# Shaping a minibinder against ribonuclease VapC

A tryptophan is the most distinctive residue of this site on ribonuclease VapC from Micrococcales. It sits in a helix that mixes charged and nonpolar side chains, near a proline-rich loop.

Target sequence: MDYPVILLDTNVLIAPPAVWPAGAVLGSSIISLAELQHGIRSSASEEIRRNRVHRLAVWRELMDWILFDEHAAESYGELAARVKRLRPQHARSKDIMIAAQAHSLGIPLMTRNARDFEWVEDVVEILEAGD

Starting minibinder, 93 residues: RRRRRRESLEKLLEELADLARRSDDAAFALKVLKVLVKLFALFFDDDDDDDDDDDDLTFAIKIISHFIQYLEFRAENGGESSFAAYVRRRRRQ

Here is the predicted structure of the unmutated complex.
Amino acid sequence: MDYPVILLDTNVLIAPPAVWPAGAVLGSSIISLAELQHGIRSSASEEIRRNRVHRLAVWRELMDWILFDEHAAESYGELAARVKRLRPQHARSKDIMIAAQAHSLGIPLMTRNARDFEWVEDVVEILEAGD
Amino acid sequence: RRRRRRESLEKLLEELADLARRSDDAAFALKVLKVLVKLFALFFDDDDDDDDDDDDLTFAIKIISHFIQYLEFRAENGGESSFAAYVRRRRRQ
């Protein structure tokens, strides 16, 4: 099977694109689930919180949330060392962990902000989500 | 325009129901039912109905239109998603 296999960044789950790559096999990170749970608890209003709860409930029925396993940990060591050498303007730990998962699986990472991953684009393919 | 989006969602929900109805797999049929219940909750927890409906309709259309294919794959492959199968295969190497 030659369909693209793609890992989704958290911001793609929050704001999905209108068009997905043809035949794509989509997956998500347990780190993104943690970020979504944090977003629910940090909501500015009860209305926003309820909407986020319901949207996550839909995603949880349609998504596999890959765990951060030993292979991802090895990739994290490589990528975190790269971040330390390159000193990018902004590289959050969660971004490094998600990129490490994509790196360990040899698959692209789709995001709404490719600039967040400029420091890794030579070793992880970065796909920018459309509108 | 809202009516067109609502009609699109109704078509997608009918496709989901058809998949469940045609399935010999009780686990898959239960999965489809859970998706339908979650989608129902999204639209019928409606204290501020008019403000949220277009965003929620757009969200539902965007994700469901792709994931019908995903659910079909799971039905044909013993409940394992194609993504999970990829991860399992990759980790064997």

All structures and effects described here are computed predictions, untested by experiment. Each trial mutated the baseline, meaning the best binder so far.

## The Val25 strand and the target's helix

Trial 1 changed binder Ser82 to Leu, and binding was expected to be far weaker than the baseline's. The serine, in a loop, had rested against target Val25. The variant could not be placed reliably, so the cause stayed unclear.

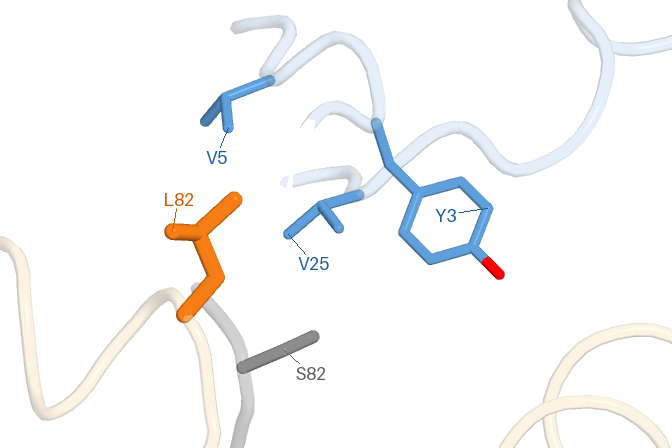
Ser82 to Leu, overlaid on the earlier pose, with the old side chain gray, the new one orange, and target Tyr3, Val5 and Val25 blue. In every panel, a dashed line is a polar contact in that particular model; the discussion ignores those that don't recur across predictions.

Trial 2 paired Lys34 to His with Ala84 to Trp, and the computed verdict was neutral. The tryptophan leaned more fully on target Asp64, while the histidine only grazed target Glu61. The pose shifted and binder Lys31 lost its salt bridge to that glutamate, so gains and losses may have cancelled.

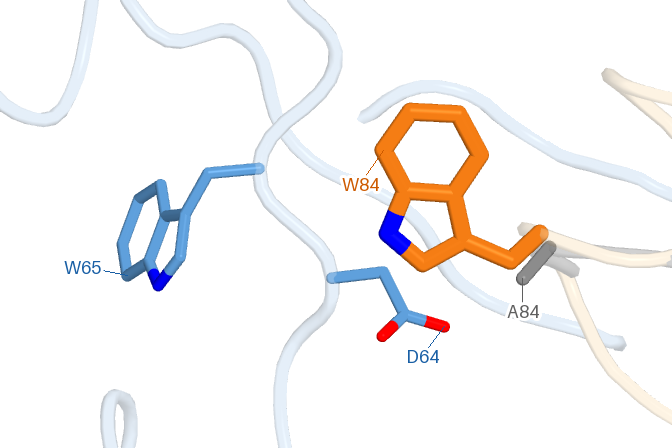
Ala84 to Trp, beside target Asp64 and Trp65.

In trial 3, Asp56 to Thr, Phe59 to Tyr and Lys62 to Gln together were predicted to hinder binding. Threonine kept the hydrogen bond to target Asn51 but, being neutral, lost the salt bridge to target Arg55. The tyrosine added hydrogen bonds to target Leu13 and Trp59, while the glutamine lost those to target Pro16 and Trp20. The lost polar contacts plausibly outweighed the new ones, though no single mutation could be blamed.

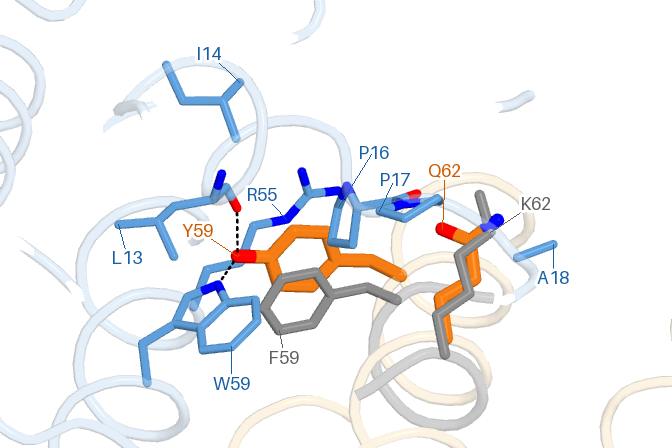
Lys62 to Gln and Phe59 to Tyr, near target Leu13, Pro16, Arg55 and Trp59.

The trial 4 mutant carried Phe67 to Leu and Arg91 to Met; modelled binding was roughly preserved. Leucine gave up most of the ring's contact with target Leu26, Trp59, Leu62 and Met63. Methionine still touched target His71 and Leu105, but lost the salt bridge to target Asp69. New contacts elsewhere may have compensated, and the starting design remained the baseline.

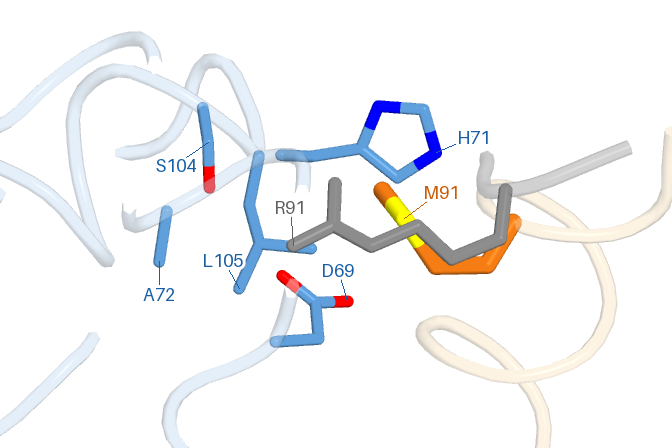
Arg91 to Met, near target Asp69, His71, Ser104 and Leu105.

## The proline loop and the Val5 patch

Trial 5 tried Asp48 to Asn, Lys62 to Asn and Tyr86 to Phe; predicted binding rose. Binder Asn48 lay against target Glu47 without the aspartate's like charge, and binder Asn62 kept the lysine's contacts with target Pro16, Pro17, Ala18 and Trp20. The phenylalanine traded a hydrogen bond to target Leu105 for packing. Relief of repulsion was a reasonable explanation, but was not isolated. All three mutations entered the baseline.

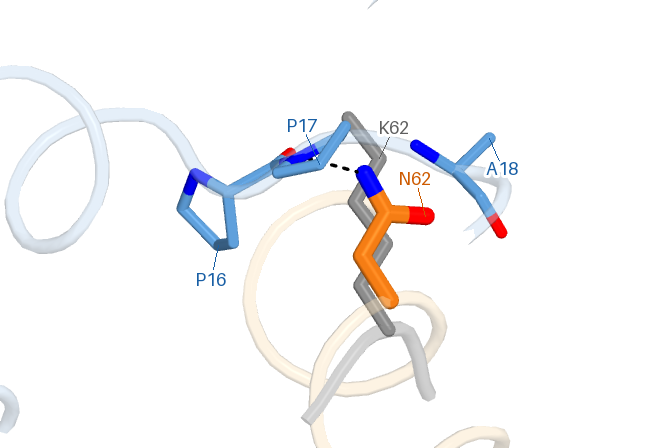
Lys62 to Asn, against target Pro16, Pro17 and Ala18.

For the Asp46 to Asn and Phe86 to Leu variant of trial 6, expected binding was on par with the baseline's. The asparagine brushed target Glu47 and Asn51, and the leucine exchanged target Val5, Leu105 and Ile107 for Val25. An aromatic ring there seemed dispensable, but neither mutation was kept.

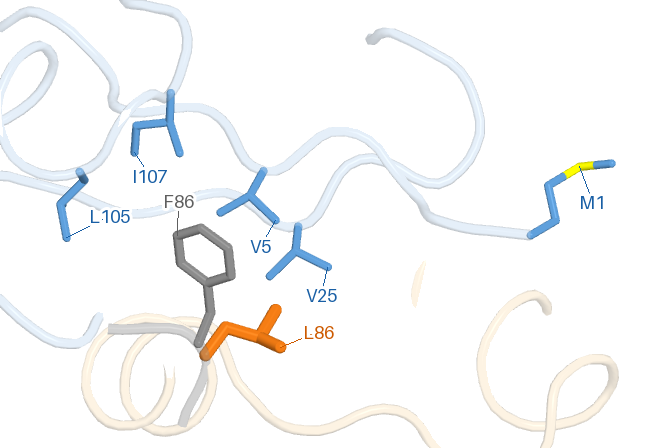
Phe86 to Leu, with target Val5, Val25, Leu105 and Ile107.

Trial 7 combined His66 to Lys with Phe83 to Leu, and the computed verdict was a loss. Lysine still lay against target Trp20 and Leu26 and added a hydrogen bond to the target's Ala24 backbone. Leucine left most of the patch around target Val5, Val25 and Ile107, and binder Ile63 came away from target Pro16. Either mutation could have been responsible.

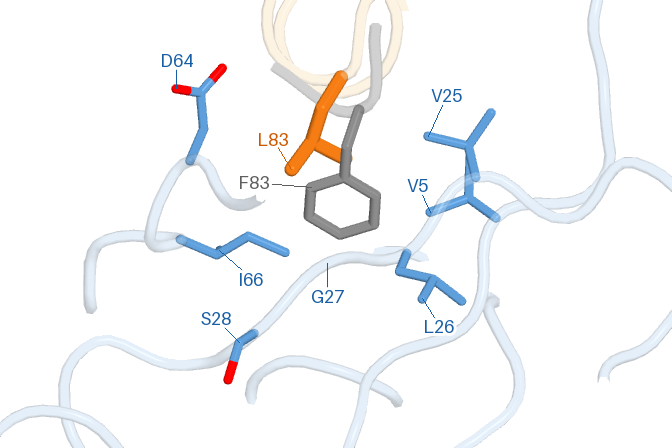
Phe83 to Leu, near target Val5, Val25, Asp64 and Ile66.

In trial 8, Phe83 to Asp alone was predicted to help binding, and it joined the baseline. The aspartate made no lasting target contact, so filling that nonpolar patch was apparently unnecessary. Elsewhere, binder Asp55 gained a salt bridge to target Arg55, binder Val35 met target Glu61, and binder Lys31 swapped its bonds to that glutamate for one to the target's Leu62 backbone. The benefit may have come from this reseating, since the local contacts did not explain it.

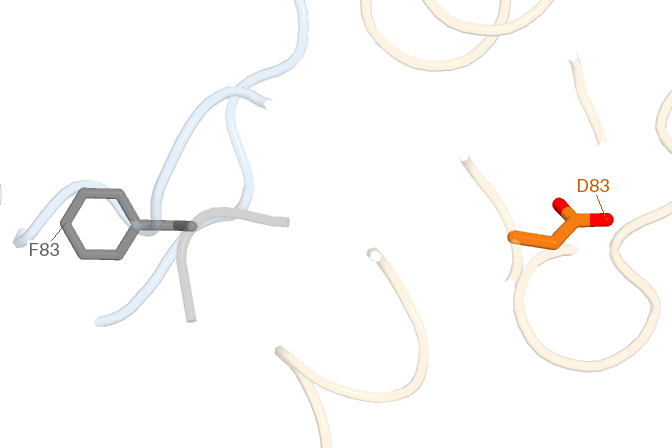
Phe83 to Asp, with the old binder overlaid on the new pose and no target residue near enough to draw.

## Around Trp20 and along the charged helix

The trial 9 mutant carried Asp52 to Glu and His66 to Tyr; modelled binding was enhanced, and both were carried forward. Binder residue 52 no longer sat close to the like charge of target Glu47, and just skimmed target Ile48. Tyrosine kept a ring against target Trp20 and Leu26 while hydrogen bonding to the Ala24 backbone. Either could have helped, although lysine had made a similar bond in a variant that fared worse.

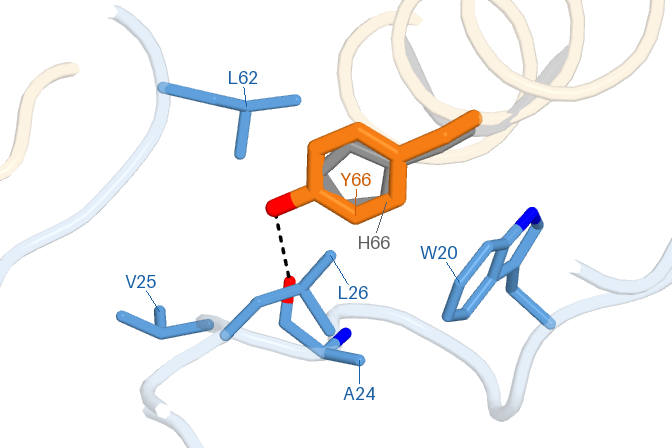
His66 to Tyr, beside target Trp20, Ala24 and Leu26.

Trial 10 tried Val35 to Trp, Asp45 to Asn and Asp83 to Asn; predicted binding dropped sharply. The tryptophan met target Val58 instead of Glu61 and Leu62, and binder Lys34, Leu39 and Ile63 lost contacts on the same target helix, suggesting too much bulk for a close fit. Binder Asn45 also forfeited the salt bridge to target Arg50, while binder Asn83 merely grazed target Val25, so the damage may have been shared.

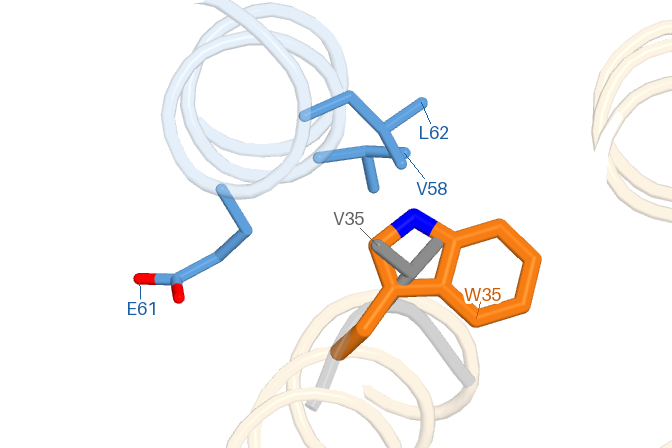
Val35 to Trp, facing target Val58, Glu61 and Leu62.

For trial 11, with Tyr66 to Trp and Gly78 to Asn, binding was expected to be weaker than the baseline's. Tryptophan retained the tyrosine's partners and also reached target Leu62. The loop asparagine lightly touched target Tyr3, which binder Arg74 no longer rested against. These contacts gave no clear cause.

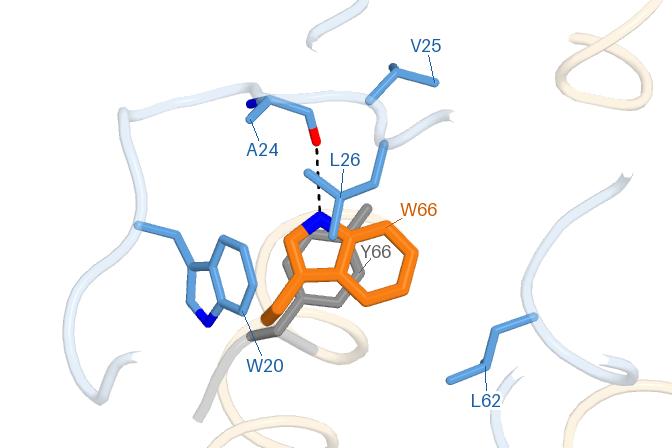
Tyr66 to Trp, with target Trp20, Ala24, Leu26 and Leu62.

Trial 12 took Tyr66 to Trp alone, and the computed verdict was a large loss. The indole again reached target Leu62, but binder Lys31 and Ile63 lost contacts with that leucine, and binder Val35 left target Glu61. The larger ring may have disturbed the surrounding fit, though why the previous pair suffered less was unclear.

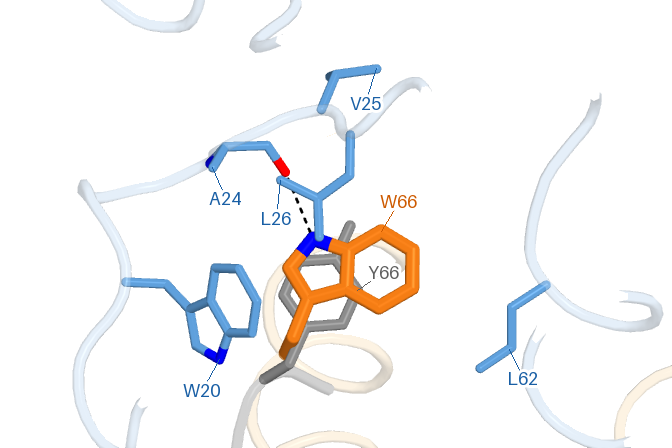
Tyr66 to Trp as a single mutation, near target Trp20, Leu26 and Leu62.

In trial 13, Asp51 to Leu was predicted to be binding-neutral and was not kept. Neither side chain, early in the binder's third helix, made steady contact with the target, which probably explained the indifference.

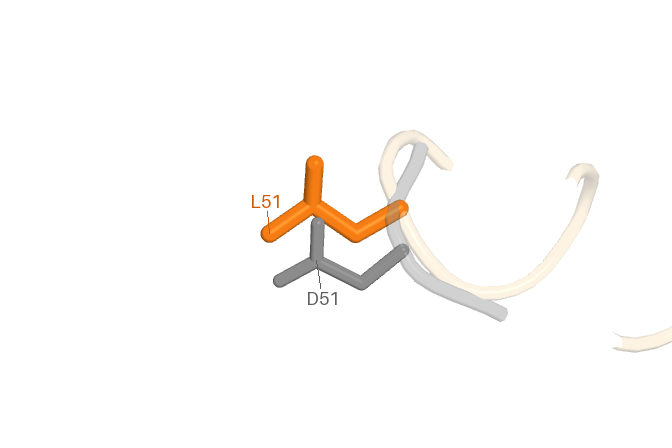
Asp51 to Leu, with no target residue close enough to show.

The trial 14 mutant carried Asp46 to Trp, Gln69 to Tyr and Tyr70 to Phe; modelled binding was diminished. The tryptophan removed a like charge near target Glu47 but found no partner. Binder Gln69 had hydrogen bonded to the target backbone at Ala18 and Trp20, whereas its replacement only leaned on target Val19. The phenylalanine kept target Gly23 but lost Ala24. Losing the backbone bonds was a plausible cost.

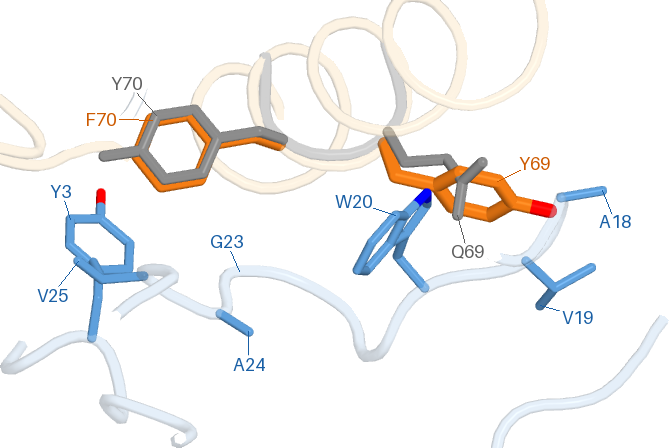
Gln69 to Tyr and Tyr70 to Phe, along target Ala18, Val19, Trp20, Gly23 and Ala24.

Trial 15 tried Asp56 to Leu, Asn62 to Arg and Tyr66 to Trp; predicted binding fell steeply. Leucine touched target Asn51 and Arg55 without the aspartate's hydrogen bond or salt bridge. Arginine lost the backbone bond to target Trp20 and brought positive charge near target Arg112. The tryptophan, again reaching target Leu62, had been very costly alone, so the others' share was uncertain.

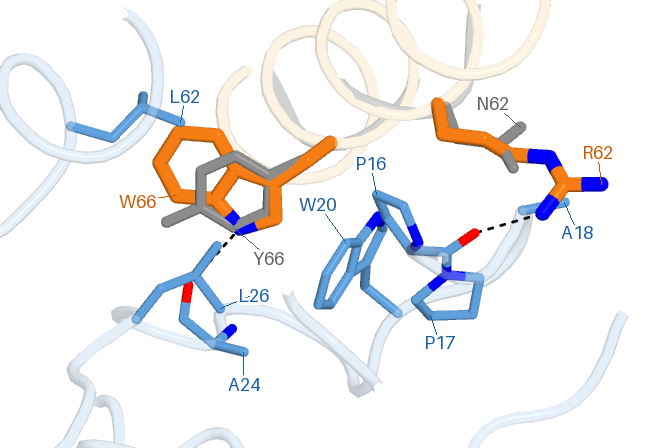
Asn62 to Arg and Tyr66 to Trp, near target Pro16, Ala18, Trp20 and Leu62.

For the Lys34 to Glu variant of trial 16, binding was expected to be weaker than the baseline's. Both side chains lay against target Glu61, but the mutation put two acids together. The pose shifted, and binder Lys31 lost its hydrogen bond to target Leu62. Since histidine had been tolerated here in trial 2, repulsion seemed likelier than a strict need for lysine.

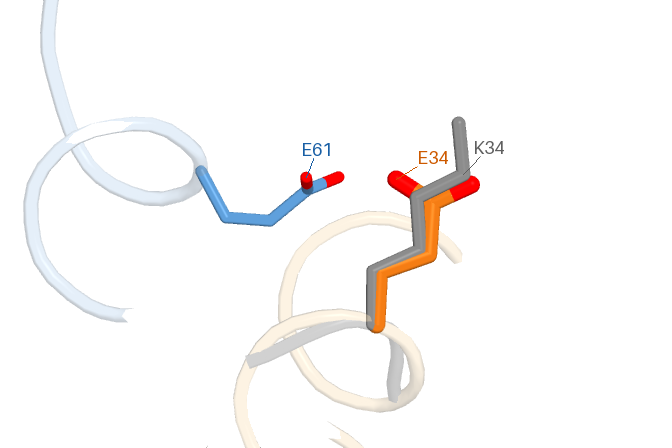
Lys34 to Glu, next to target Glu61.

## The whole interface

The best design was the baseline from trial 9, predicted to bind far better than the start. It carried Asp48 to Asn, Asp52 to Glu, Lys62 to Asn, His66 to Tyr, Phe83 to Asp and Tyr86 to Phe.

Final sequence: RRRRRRESLEKLLEELADLARRSDDAAFALKVLKVLVKLFALFFDDDNDDDEDDDDLTFAINIISYFIQYLEFRAENGGESSDAAFVRRRRRQ

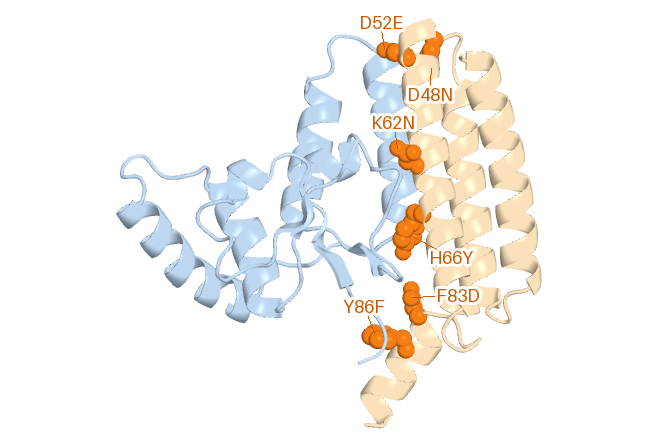
The final complex, with the target pale blue, the binder pale orange and the mutated side chains as orange spheres.

The predictions favored an interface carried by the binder's second and third helices. Nonpolar binder Val35, Leu39, Phe59 and Ile63 covered target Val58, Trp59 and Leu62, while acids at binder positions 45, 55 and 56 paired with target Arg50 and Arg55. Along the target's proline loop, the models favored amides at binder positions 62 and 69, hydrogen bonded to the backbone, and a tyrosine at 66 against target Trp20 and Leu26. Binder position 83 did better as aspartate than as phenylalanine.

The predictions argued against tryptophan at binder position 66, leucine at 82 and an acid at 34 facing target Glu61. More tentatively, because the mutations came in groups, they disfavored bulk at 35, replacing the glutamine at 69 and removing the acids at 45 and 56.